# Substitutions in a nanobody against a DUF3060 domain-containing protein

The target was a DUF3060 domain-containing protein from Mycobacteriaceae.

Target sequence: MVTAPAAHAIYGDTHIVGQGIRQTVDCNDATLYVLGSQNIINVVGSCWAITVQGSSNTIIADTVVNDITVYGIDQTVFFHNGEPALIDRGRELGMANRLQRVPA

Starting nanobody, numbered sequentially along the chain: QVQLVESGGGLVQAGGSLRLSCVVSGSISSNYYAGWYRQAPGKQRELVAAITSEGQTVYVDSVKGRFTISKDNAKKTVYLQMNSLKPEDTADYFCNLIDFSRRDYDVWGQGTQVTVSS

All structures and binding changes described here were predicted by a model, not measured.

## 1. D104T

Replacing aspartate with threonine in the binder's CDR3 left predicted binding about the same. D104 had only grazed target T69 and Y71, and threonine was similarly distant from target Y71 and I87. Binder F100 gained a backbone hydrogen bond to target Y33, without evident benefit. Position 104 seemed to contribute little in this pose, and the starting design remained the parent sequence.

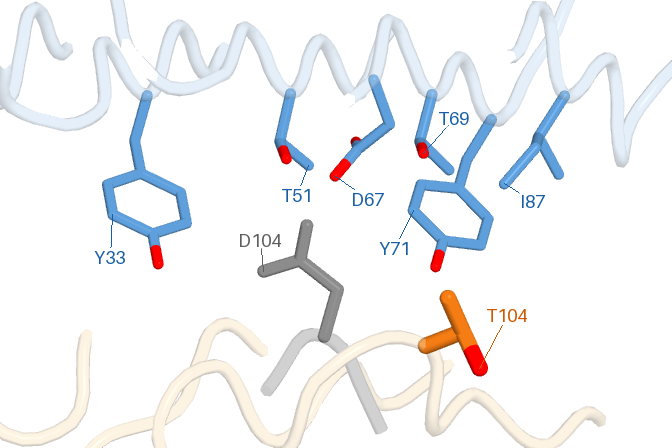
D104T, with the old side chain in gray, the new one in orange, and target Y33, T51, D67, T69, Y71 and I87 in blue. Only one of the repeated predictions is pictured each time, with dashes for its possible hydrogen bonds; the text goes by what most predictions agree on, which may be fewer bonds.

## 2. V58A and D106F

The variant combining V58A in CDR2 with D106F in CDR3 underperformed in silico and was dropped. V58 had rested against target V17, G18 and G36, while D106 had touched target Y71 and formed a salt bridge with R89. The model could not place the variant reliably. Losing either the valine's packing or the charge pair could have mattered, but the two were not separated here.

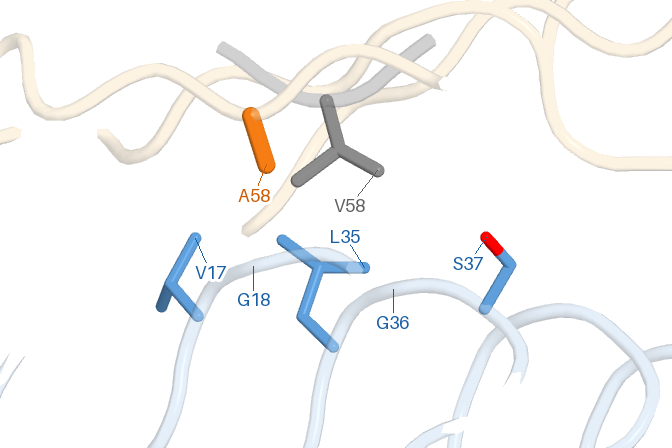
V58A with target V17, G18, L35, G36 and S37.

## 3. D106L

On its own, D106L in CDR3 was expected neither to help nor to hurt. Leucine gave up the salt bridge but packed against both target Y71 and R89, and binder D104 took over the pairing with R89. An acid at 106 therefore appeared dispensable, perhaps because a nearby one could stand in. The parent sequence was unchanged.

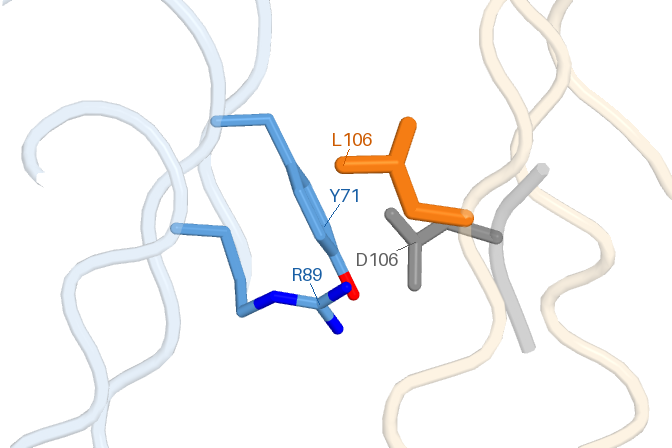
D106L beside target Y71 and R89.

## 4. Q56R

The CDR2 substitution Q56R was expected to reduce affinity and was not kept. Glutamine and arginine both lay against target V17, so the contacts did not explain the decline. One possibility was that a longer, charged side chain suited this hydrophobic neighbor less well.

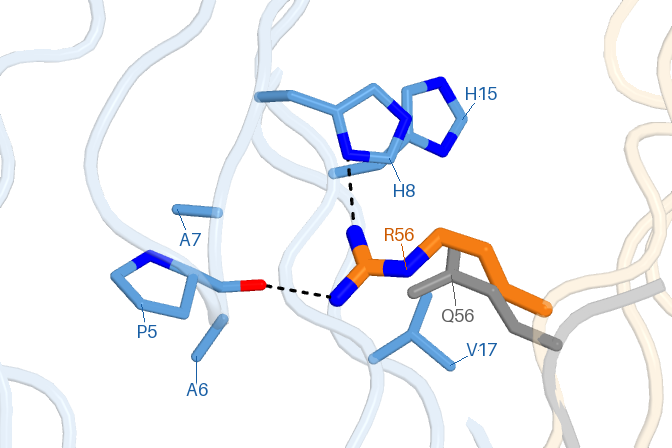
Q56R with target P5, A6, A7, H8, H15 and V17.

## 5. D104P

With D104P in CDR3, the binder performed much like the parent sequence in silico. Proline only brushed target Y71, and binder F100 lost its contact with target H15. Proline removes the charge and restricts the backbone, so its tolerance again suggested that little depended on position 104 in this background. It was not carried forward.

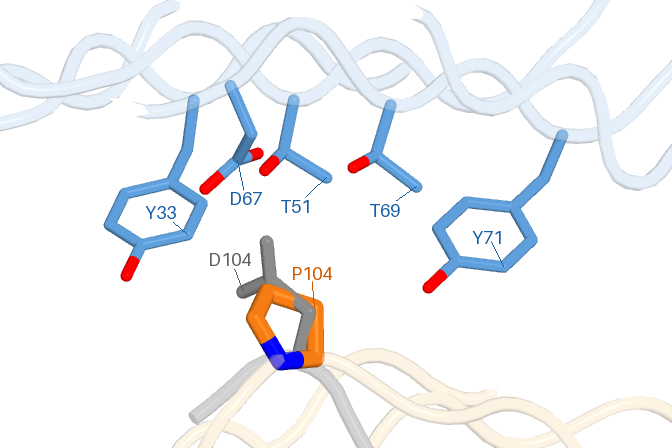
D104P with target Y33, T51, D67, T69 and Y71.

## 6. Y33F

Y33F in CDR1 made the nanobody less likely to bind, by the model, and was set aside. Binder Y33 had hydrogen-bonded to target H15 and packed against target H15, V17, Y33 and L35. Phenylalanine keeps the ring but lacks the hydroxyl, and no dependable pose emerged for this variant. The hydrogen bond may have helped steady this particular interface.

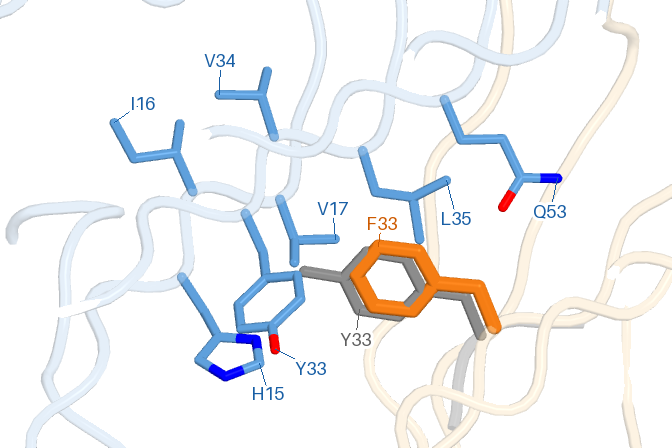
Binder Y33F with target H15, I16, V17, Y33, V34, L35 and Q53.

## 7. I98L and D106Y

Together, the CDR3 substitutions I98L and D106Y outperformed the parent sequence in silico. Leucine kept isoleucine's contacts with target Q53 and Y71. Tyrosine at 106 lost the salt bridge, but packed against target Y71 and R89 and hydrogen-bonded to the backbone of G72. The gain could have come from leucine's different branching, tyrosine's longer reach, or both. The pair entered the parent sequence.

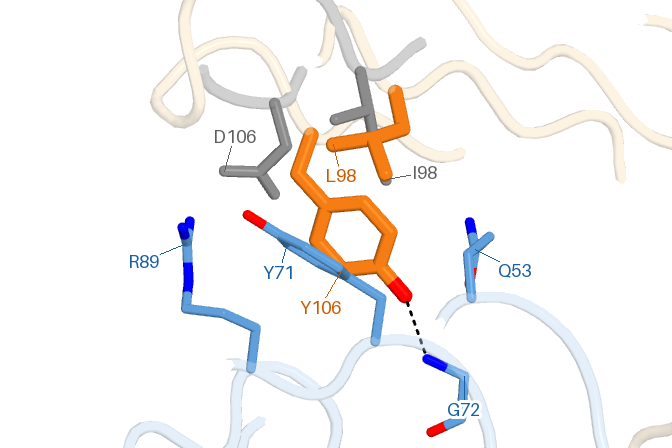
I98L and D106Y with target Q53, Y71, G72 and R89.

## 8. V58Y

In CDR2, V58Y was expected to hurt considerably and was rejected. Tyrosine retained valine's contacts with target V17 and G18 and added a hydrogen bond to the backbone of target Q19, a residue that binder V60 now also touched. Elsewhere, however, binder Y37 lost hydrogen bonds to target Q53 and the G54 backbone, and binder Q44 left target I73. Accommodating the large ring probably shifted the binder, trading framework contacts for local ones.

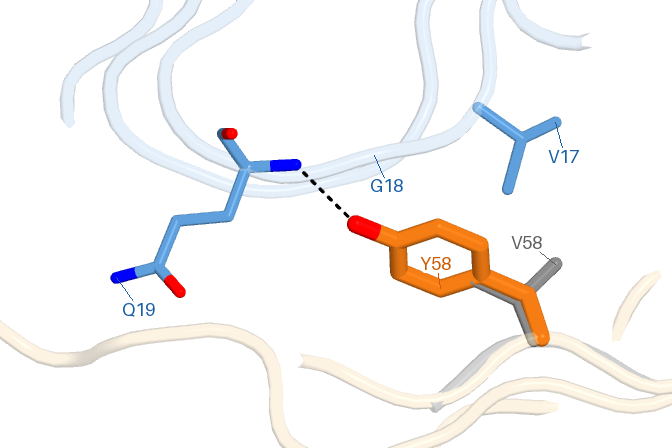
V58Y with target V17, G18 and Q19, the old binder laid onto the new pose.

## 9. Y106E

Predicted affinity changed little with Y106E in CDR3. Glutamate still touched target Y71 but lost the contact with R89 and the hydrogen bond to G72, while binder V58 gained contacts with target Q19 and G36. The tyrosine's extra interactions thus seemed nonessential. This hinted that L98 had contributed to the gain in variant 7, although I98L was not tested alone. The parent sequence kept Y106.

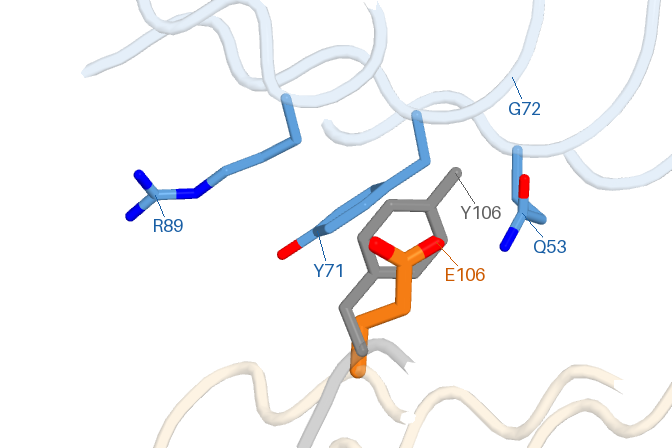
Y106E with target Q53, Y71, G72 and R89.

## 10. Y33F

Repeated in the parent sequence carrying L98 and Y106, Y33F made no appreciable difference in silico. The CDR1 ring still lay against target L35 and Q53, although its hydrogen bond to target H15 disappeared, as did binder F100's contact with that histidine. The contrast with variant 6 suggested that the hydroxyl's value depended on the rest of the interface. Phenylalanine was not adopted.

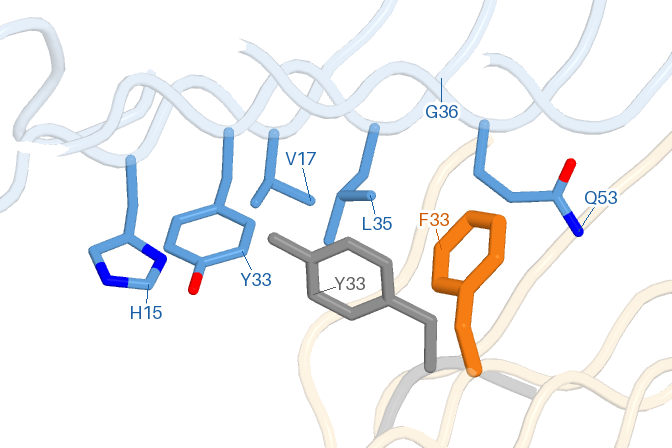
Binder Y33F with target H15, V17, Y33, L35, G36 and Q53.

## 11. Y33F and A50V

Pairing Y33F in CDR1 with A50V in CDR2 made binding far less likely, by the model. Both original residues had touched target L35, and the variant could not be positioned with confidence. Because Y33F alone was tolerated in this parent sequence, suspicion fell on valine, alone or in combination. Its two extra methyl groups may have crowded L35. Neither substitution was kept.

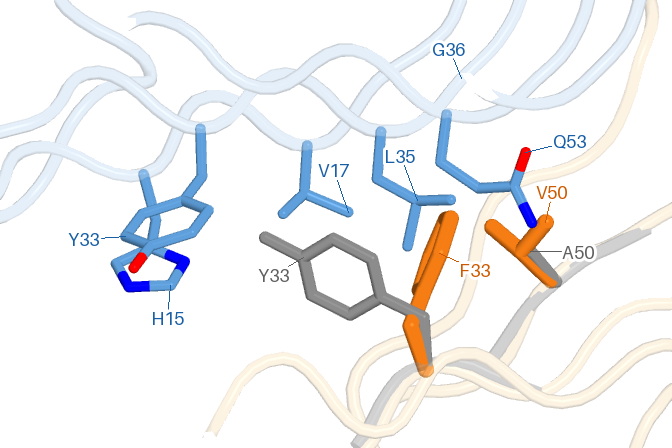
Binder Y33F and A50V, laid onto the earlier design's pose, with target H15, V17, Y33, L35, G36 and Q53.

## 12. Y106R

The CDR3 variant Y106R underperformed badly in silico and was discarded. Tyrosine had contacted target Y71, G72 and R89, whereas arginine yielded no trustworthy pose. Since aspartate, leucine, tyrosine and glutamate had all been accommodated here, repulsion between the new positive charge and target R89 was a plausible cause.

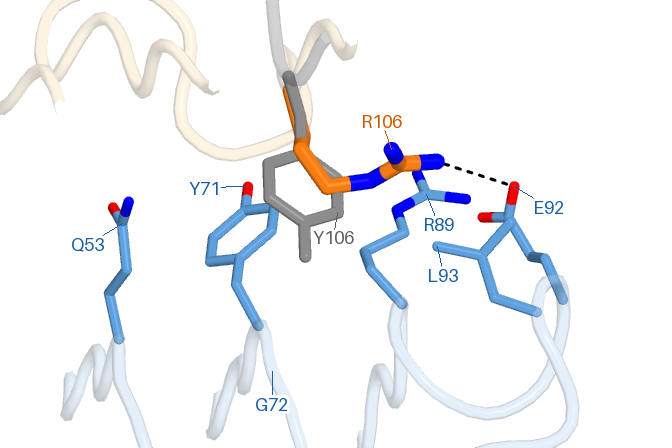
Y106R with target Q53, Y71, G72, R89, E92 and L93.

## 13. R103G

R103G in CDR3 was expected to enhance affinity and joined the parent sequence. Arginine had hydrogen-bonded to target T51 and T69 and formed a salt bridge with D67, while glycine made no lasting contact. Binder R45 gained packing against target I73, and binder V58 against target Q19 and G36. Meanwhile, binder Y37 lost its hydrogen bond to the target G54 backbone, and binder F100 left target H15.

These exchanges did not clearly explain the improvement. Glycine may have let the loop settle more comfortably, and exposed polar contacts often repay little of the cost of ordering a long side chain.

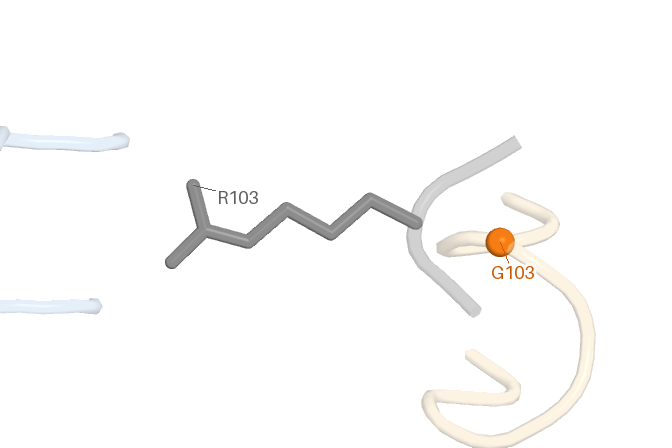
R103G, with the old binder laid onto the new pose and no target residue near enough to be drawn.

## 14. Y33N

The variant with Y33N in CDR1 outperformed the parent sequence in silico and replaced it. Tyrosine had hydrogen-bonded to target H15 and packed against L35 and Q53. The smaller asparagine instead hydrogen-bonded to target Q53, which lost its bonds to binder Y37 and N96.

Further away, binder F100 exchanged contact with target Y33 for Y71, binder D104 formed a salt bridge with target R89, and binder Q44 reached target D74. A short amide can pair well with glutamine, and removing the ring may also have allowed CDR3 to settle toward target Y71 and R89.

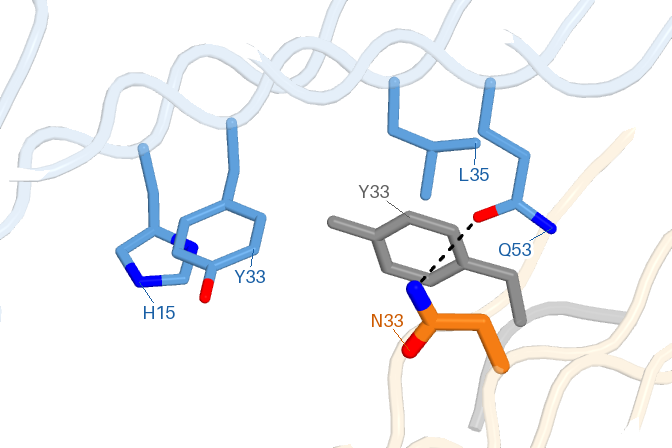
Binder Y33N with target H15, Y33, L35 and Q53.

## 15. L98S and D104Y

Made together in CDR3, L98S and D104Y were expected to reduce affinity. Serine replaced leucine's packing against target Q53 and Y71 with a hydrogen bond to Q53. D104 had by now been packing against and hydrogen-bonding to target Y71, and holding R89 through a salt bridge and a backbone hydrogen bond. Tyrosine there found no stable partner. Target Y71 also lost contact with binder F100, though it gained a hydrogen bond to the backbone of binder G103.

Either substitution could have been responsible, and neither was kept. The earlier tolerance at 104 was an uncertain guide now that this residue was engaged.

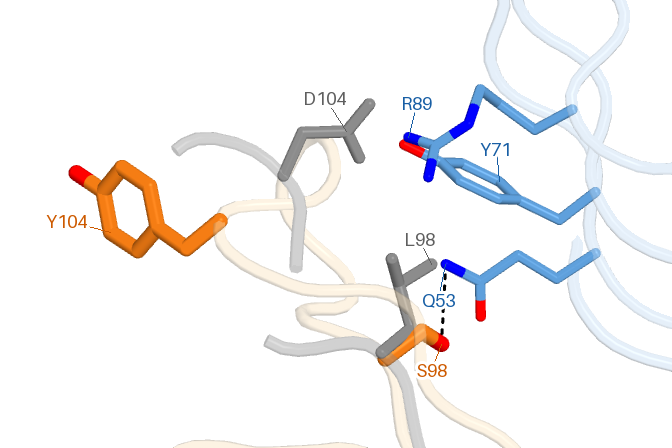
L98S and D104Y with target Q53, Y71 and R89.

## 16. L98Y

By the model, L98Y in CDR3 left the nanobody much less likely to bind, and leucine stayed. Tyrosine still packed against target Q53 and Y71, but binder F100 moved from target T51 and Y71 to H15, and binder D104 lost its hydrogen bond to target Y71. The bulkier ring appeared to preserve its own contacts at the expense of the surrounding loop.

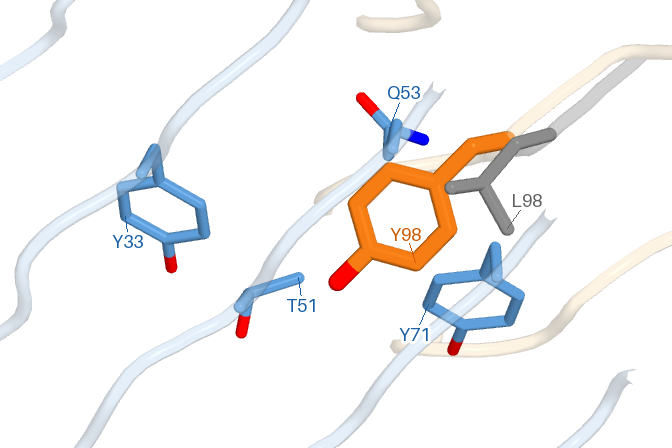
L98Y with target Y33, T51, Q53 and Y71.

## The final design and what the target favored

The best design was variant 14, which carried Y33N, I98L, R103G and D106Y. It far outperformed the starting nanobody in silico, and its interface was predicted with confidence.

Final sequence: QVQLVESGGGLVQAGGSLRLSCVVSGSISSNYNAGWYRQAPGKQRELVAAITSEGQTVYVDSVKGRFTISKDNAKKTVYLQMNSLKPEDTADYFCNLLDFSRGDYYVWGQGTQVTVSS

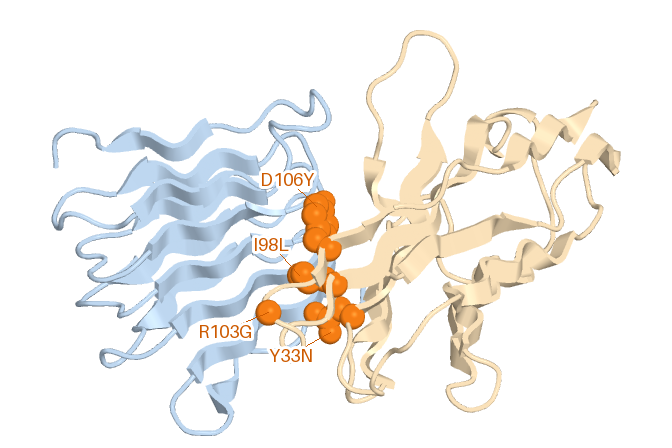
The whole final complex, with the target in pale blue, the binder in pale orange and the side chains that differ from the start as orange spheres.

The predictions favored a CDR3 gathered around target Q53, Y71 and R89. That meant a medium-sized hydrophobic leucine at binder position 98, the F100 ring against target T51 and Y71, glycine at 103 and, in the final pose, aspartate at 104 paired with target R89. Position 106 accepted tyrosine or glutamate. In CDR1, a short amide at 33 that could bond to target Q53 was preferred to tyrosine.

In CDR2, the model favored compact side chains, with A50 against target L35 and V58 against target V17, G18, Q19 and G36. The framework also carried part of the interface: binder Y37 and L47 met target G36, G54 and S55, while binder Q44, R45 and W108 covered target I73, D74, L93 and M95. Alternatives at those framework positions were not tested.

The predictions argued against arginine at binder positions 56 and 106, and against tyrosine at 58 and 98, where extra bulk came with lost contacts elsewhere. With less certainty, because the substitutions came in pairs, they also disfavored enlarging A50, shrinking V58 or L98, and replacing D104 once it had engaged target Y71 and R89.